# A minibinder against a Cannabis sativa replication factor A C-terminal domain-containing protein

The binder covers a patch of β-strands and loops on this hemp protein, where aromatic and aliphatic side chains lie beside exposed backbone groups. All structures and outcomes here come from modelling, and although plausible, none has been tested by experiment.

Target: MTALQPTEIAKFWIQGKVVIKNLSQSFYYMSCPGCNKGAQKNYNERFLCLCGYESTATPRARIYGQINDDTGSVSVIMFGHEAEQVLGCYATKIIEYSEEEKNKHIENVINELTTKYWILQIYADQEKMKTQRYKNFNVYSIEEAKQEEVPNSSS

Starting binder: QDRELSRLRDAMNRYFYGGARIIFSIKEFRRINDEARAMLEAGESPEAVKRFMLAEIEEVERRAAQ

Modelled complex:
């Protein structure tokens, strides 16, 4: 039995529906593109990040949500590409919307989510397990479950 | 090596999940993680927690194979 490596995180495959209960979240944050840490900067504002790189603040998609299956619910947070798959658009598009356009888009996303089923890998590291009472588990990967034909599905 | 990168990724997933092809119910995921958290809070070693998680994953796989 091999122990977990310091950089390896136990990831669990789950499946279910994505539910977004908090509709007032922004669905993005301004980030350093070099390290993905949040930046208190305006869109496209240049700054020197604590990671040591001078970069342009860039919106990065972020969704706080839940995954429901027939046995329960788990709170998750997803970022970047994974969040954009759920949103159906880039974070740069979200930040450009008026509030009315954003609300309409999110309403459409919520409606579409009622009919979609997803397969995900989620994780938490041991440090977060020790320090957080309530955890949003991180999404490592997400894909929509489709009834795609396997080459020999009838047999 | 037509699938070497994919095989490496699968091997890493199997190492920690007891198999990349096993989908956990959310109930089972929460039970395993709640117990692992309780062990950490009680001062159990990281190695004991990892052994527990792997043993629970193996048990889920065993039940799924029945």
């Amino acid at each position: 039995m091999t122990a977990l490596q310091p950089t390896e995180i136990a990831k669990f495959w789950i499946q279910g529906k994505v539910v977004i209960k908090n509709l007032s979240q922004s669905f993005y944050y301004m980030s350093c593109p070099g390290c993905n840490k949040g930046a208190q900067k305006n869109y496209n504002e240049r700054f020197l990040c604590l990671c040591g790189y001078e970069s342009t603040a860039t919106p990065r998609a972020r969704i706080y949500g839940q995954i429901n299956d027939d046995t329960g619910s788990v709170s998750v947070i997803m970022f970047g590409h994974e969040a954009e798959q759920v949103l159906g658009c880039y974070a740069t598009k979200i930040i450009e919307y008026s509030e009315e356009e954003k609300n309409k888009h999110i309403e459409n996303v919520i409606n579409e989510l009622t009919t979609k089923y997803w397969i995900l890998q989620i994780y938490a590291d041991q440090e977060k397990m020790k320090t957080q009472r309530y955890k949003n588990f991180n999404v490592y990967s997400i894909e929509e479950a489709k009834q795609e034909e396997v080459p020999n599905s009838s047999s | 090596q037509d699938r070497e990168l994919s095989r490496l990724r699968d091997a890493m997933n199997r190492y920690f999940y007891g198999g990349a092809r096993i989908i956990f119910s959310i109930k089972e995921f929460r039970r395993i993680n709640d117990e692992a958290r309780a062990m950490l809070e009680a001062g159990e070693s990281p190695e004991a927690v990892k052994r527990f998680m792997l043993a629970e994953i193996e048990e889920v796989e065993r039940r799924a194979a029945q």

The binder has three helices. The loop after the first runs along target residues F12 to Q15, the second begins against I67 to V74, and the third reaches F12. Below, "position" always refers to the binder, and residues such as F12 are the target's unless assigned to the binder. Each variant is compared with the parent, the best design so far.

1. The changes are I to V at position 23 and F to R at 24, in the loop, and K to T at 27, in the second helix. The isoleucine touches W13, I14 and Q15, the phenylalanine rests on F12, and the lysine's backbone hydrogen-bonds to T71. The variant is predicted to bind far worse, and the parent stays. No reliable complex emerges; arginine may be a poor partner for F12's ring.

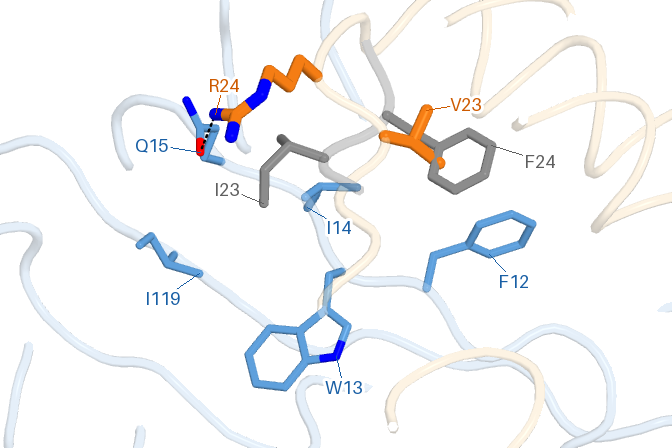
I to V at 23 and F to R at 24 beside F12 to Q15, with old side chains gray, new ones orange and target residues blue. Dashes in these pictures mark polar contacts in a single prediction; only those that persist from model to model count as bonds in the text.

2. I to Q at position 26 accompanies R to K at 30. The isoleucine lies among I67, D69 and V74, and the arginine hydrogen-bonds to the S73 backbone. This pair is predicted to diminish binding and is dropped. Lysine keeps that bond, and glutamine bonds to the backbones of Q15 and I67, perhaps too little compensation for burying an amide.

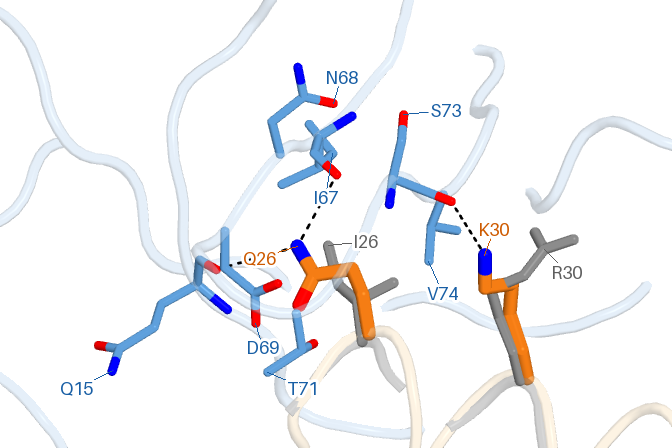
I to Q at 26 and R to K at 30, with Q15, I67, S73 and V74.

3. This variant has Y to P at position 17, F to T at 24 and I to K at 26. The tyrosine has no lasting contact; the others meet F12 and the I67 to V74 patch. It is a much poorer predicted binder and is discarded. Its placement is uncertain, plausibly because two hydrophobic contacts become polar at once.

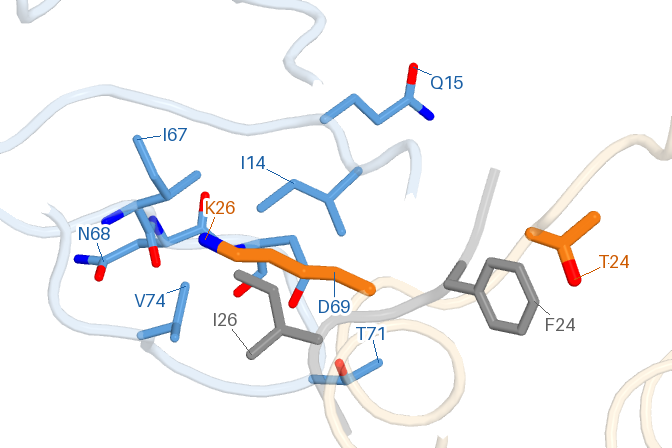
I to K at 26 and F to T at 24, overlaid on the parent's pose near I14, I67 and V74.

4. Y to H at position 17, free of the target, joins I to V at 23, beside W13 to Q15. Predicted binding is about the same, so the parent remains. In a shifted pose, histidine hydrogen-bonds to E8, while valine keeps isoleucine's partners and adds I119. This suggests that valine was not the main liability in variant 1.

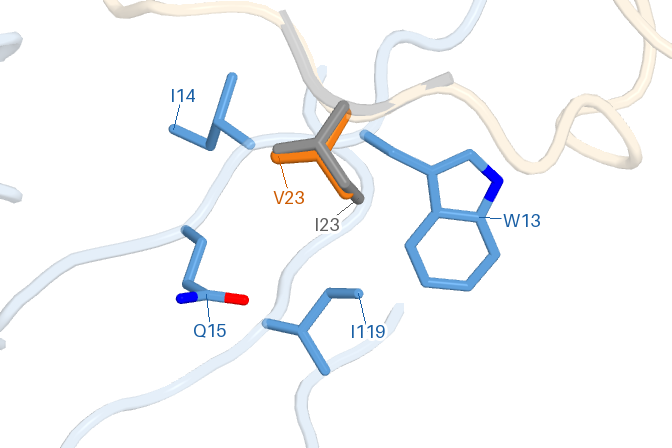
I to V at 23, with W13, I14, Q15 and I119.

5. Next come Y to R at position 15, which has no steady partner, and R to M at 37, which leans on M129. These leave predicted binding essentially unchanged and are not kept. The new arginine finds no partner and methionine still meets M129, so both sites appear tolerant.

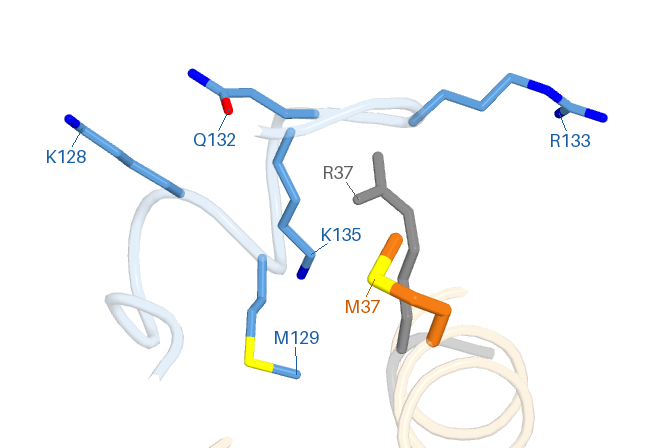
R to M at 37, with M129, R133 and K135.

6. The changes are I to V at position 22, which grazes W13; F to L at 24, on F12; and L to R at 40, against Q126, M129 and K130. Together they are predicted to boost binding greatly, and the variant becomes the parent. Leucine retains the F12 contact and the backbone bond with W13, while arginine only brushes Q126. The binder shifts: its F29 trades V74 for I14, its M53 reaches A10 and its K50 forms a salt bridge with E8. Better seating may explain the gain, but no single change can be credited.

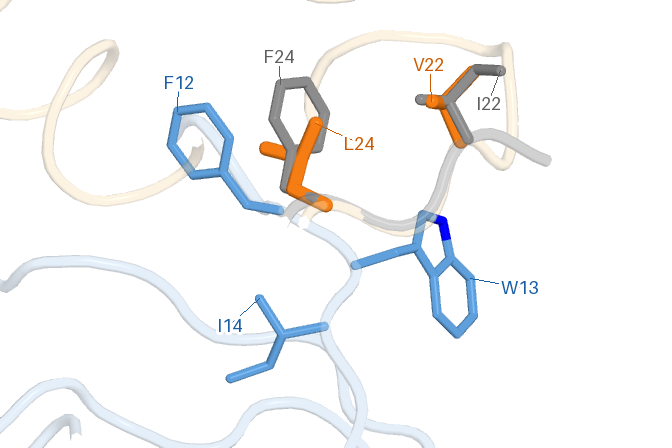
F to L at 24 and I to V at 22, with F12, W13 and I14.

7. R to D at position 7, out of contact in the first helix, is paired with I to F at 26, in the I67 to V74 patch. Binding is predicted to be much worse, and the parent stands. Phenylalanine keeps the old contacts and adds I14, but the pose moves; a rigid ring may fit this recess badly.

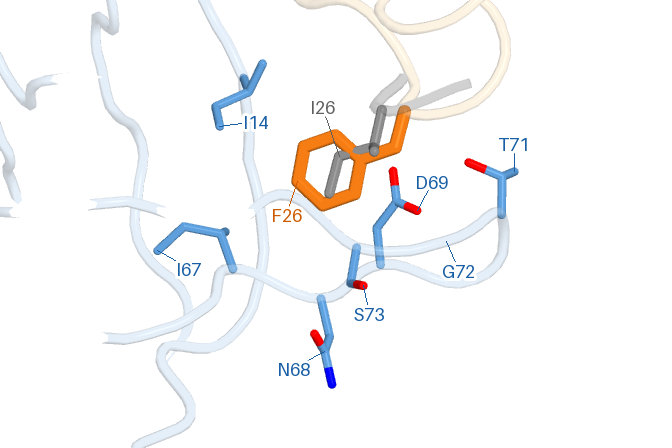
I to F at 26, with I14, I67, D69 and S73.

8. V to G at position 22 and R to Q at 40 alter residues that skim W13 and Q126, while M to L at 53 alters a third-helix contact with A10 and F12. The set is predicted to diminish binding sharply and is abandoned. Leucine meets F12 but misses A10. Its shorter reach, or a loop loosened by glycine, could be responsible.

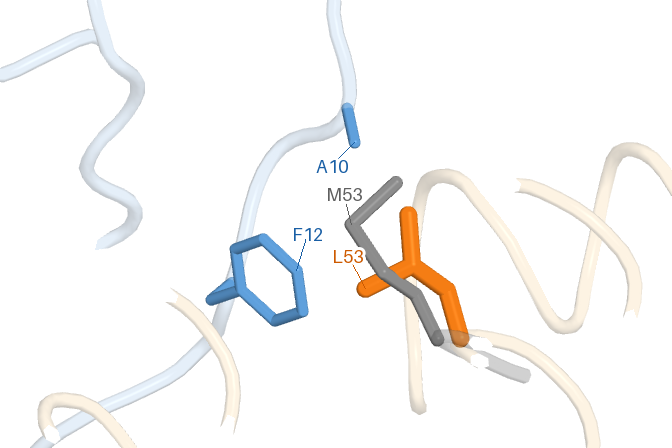
M to L at 53, with A10 and F12.

9. Y to L at position 15, lightly touching K11, comes with I to K at 26, beside I67 and V74. The result is a far poorer predicted binder, and the parent is retained. As in variant 3, lysine at 26 coincides with an unresolved pose, suggesting that this greasy recess disfavors charge.

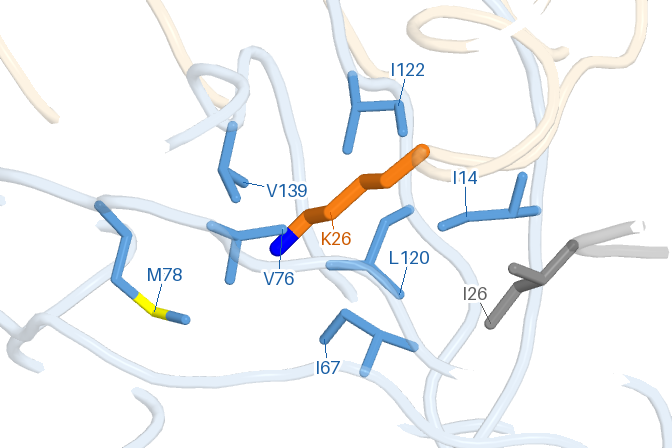
I to K at 26, overlaid on the parent's pose near I14, I67, V76 and I122.

10. The first helix receives R to H at position 7, Y to H at 15 and F to Y at 16. The arginine is out of contact, and both rings graze K11. Predicted binding hardly moves, and the changes are set aside. None of the new residues holds a contact, so this helix probably contributes little in this pose.

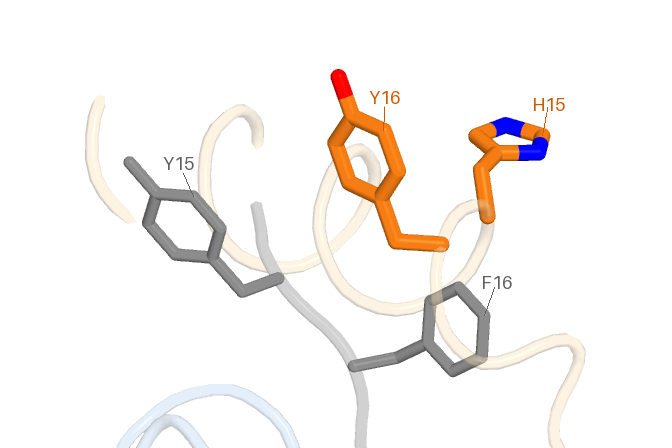
F to Y at 16 and Y to H at 15, with the parent overlaid on the new pose and no target residue near enough to draw.

11. L to W at position 24 and M to N at 53 replace two residues lying against F12. This variant is predicted to bind much worse and is not adopted. Tryptophan preserves leucine's contacts, but asparagine loses both A10 and F12. Thinner hydrophobic cover on F12, or crowding by the indole, may be the cause.

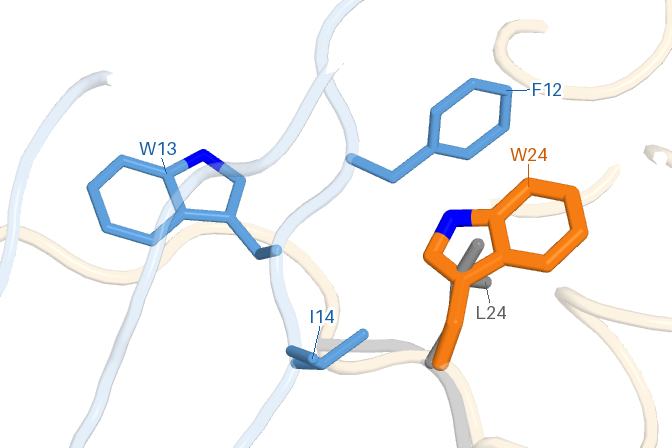
L to W at 24, with F12, W13 and I14.

12. The changes are I to Y at position 26, F to Y at 29 and M to W at 53. The old residues touch, respectively, I67 to V74; F12, I14, I122 and F137; and A10 and F12. A large drop in binding is predicted, so the parent continues. No dependable pose is found, perhaps because three enlarged side chains overfill the interface.

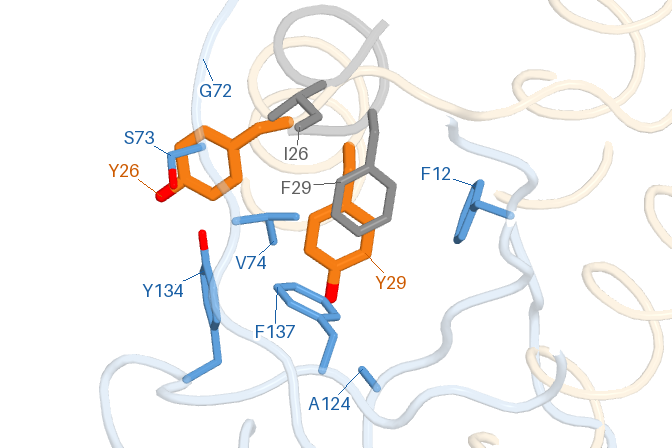
I to Y at 26 and F to Y at 29, overlaid on the parent's pose near F12, V74 and F137.

13. Y to I at position 15, L to H at 24 and R to M at 40 affect a faint contact with K11, the contact with F12 and a faint one with Q126. The variant is a much poorer predicted binder and is dropped. Methionine engages Q126, M129 and K130, yet the shift puts the binder's R37 near K135. That repulsion, or polar histidine against F12, may outweigh the added packing.

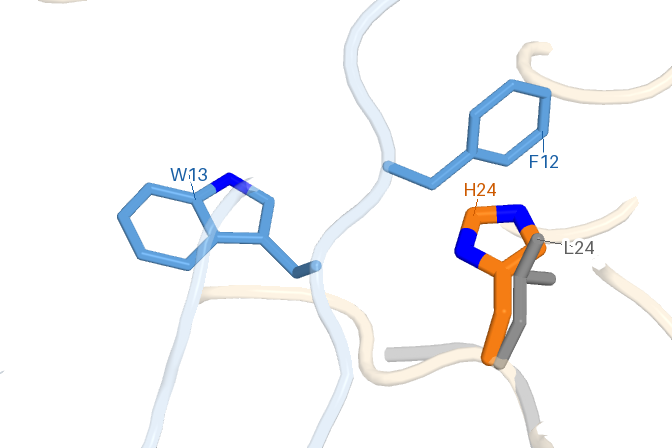
L to H at 24, with F12 and W13.

14. L to F at position 24 restores the starting residue, alongside R to A at 30 and I to Q at 32. The leucine and isoleucine touch F12; the arginine contacts V74 and the S73 backbone. The combination is predicted to diminish binding greatly and goes no further. Alanine loses arginine's contacts and glutamine brings an amide against F12; either could add to any cost of the reversion.

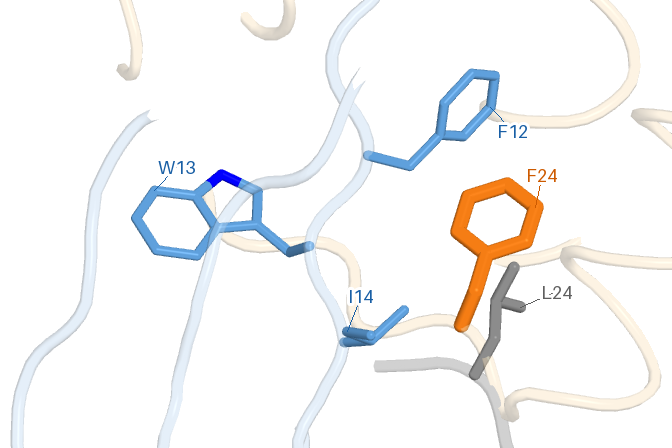
L to F at 24, with F12, W13 and I14.

15. Here the changes are I to R at position 23, F to Y at 29 and D to M at 34. The isoleucine touches W13 to Q15 and I119, the phenylalanine lies among F12, I14, I122 and F137, and the aspartate is free. Much worse binding is predicted, leaving the parent in place. Arginine gains a salt bridge with E149 but gives up W13 and I14. Tyrosine keeps the ring's partners, though its hydroxyl may be costly among them.

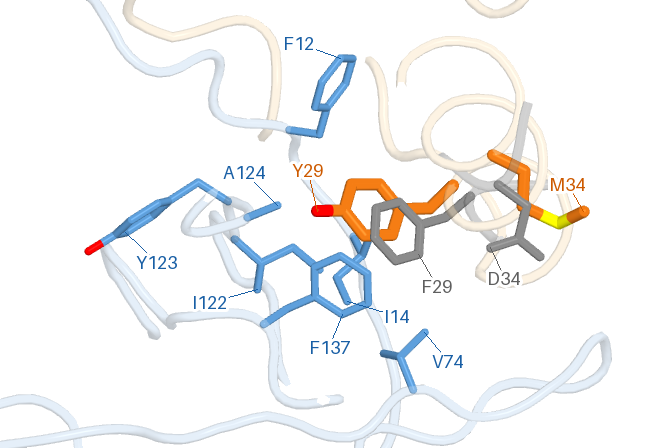
F to Y at 29 and D to M at 34, with F12, I14, I122 and F137.

16. R to N at position 7, away from the target, accompanies I to M at 26, in the I67 to V74 patch. The pair is predicted to boost binding and is carried forward. Methionine exchanges I67 and N68 for I14 and keeps the backbone bonds to D69 and T71. As the pose shifts, the binder's F16 gains a backbone bond with K11 and its Y17 meets I9. A flexible nonpolar chain probably suits the recess, although the changes are not tested separately.

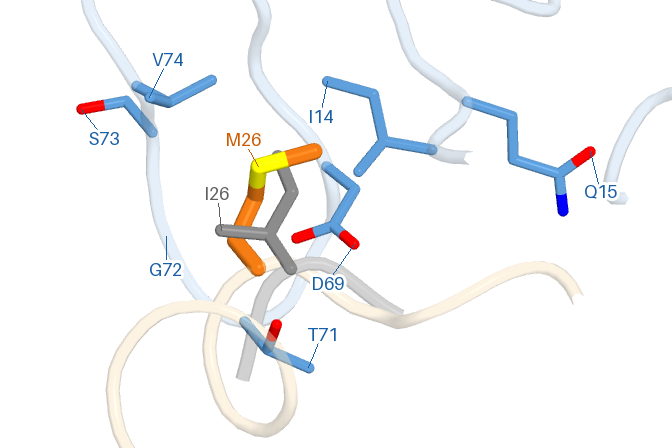
I to M at 26, with I14, D69, T71 and V74.

Variant 16 is the best overall and is predicted to bind far better than the start, with a confidently modelled interface. It carries the changes of variants 6 and 16.

Final binder: QDRELSNLRDAMNRYFYGGARVILSMKEFRRINDEARAMREAGESPEAVKRFMLAEIEEVERRAAQ

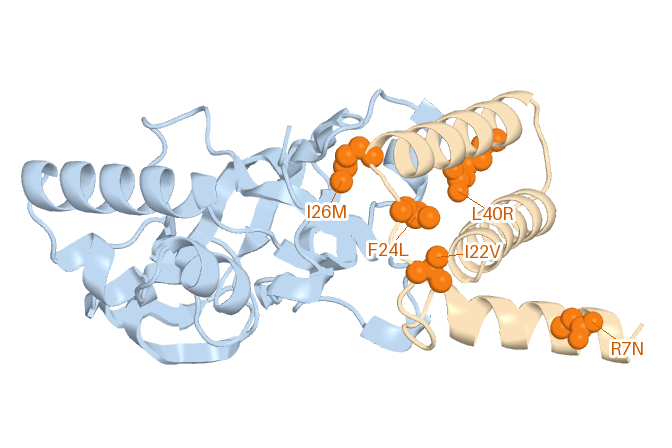
The final complex, with the target pale blue, the binder pale orange and side chains that differ from the start as orange spheres.

The predictions favor a hydrophobic cluster around the target's F12, with leucine at position 24, phenylalanine at 29, methionine at 53 and isoleucine at 57. Position 26 suits a nonaromatic, nonpolar side chain, methionine in the best design, and position 23 accepts isoleucine or valine. Backbone hydrogen bonds from positions 24, 26 and 27 to W13, D69 and T71 hold this core in register, while a long basic residue at 30 can reach the target's backbone nearby. Positions 7 and 15 appear more forgiving. The models argue against charged, polar or aromatic residues at 26, polar or oversized ones at 24 and 53, and tyrosine at 29, although each was tried only alongside other changes.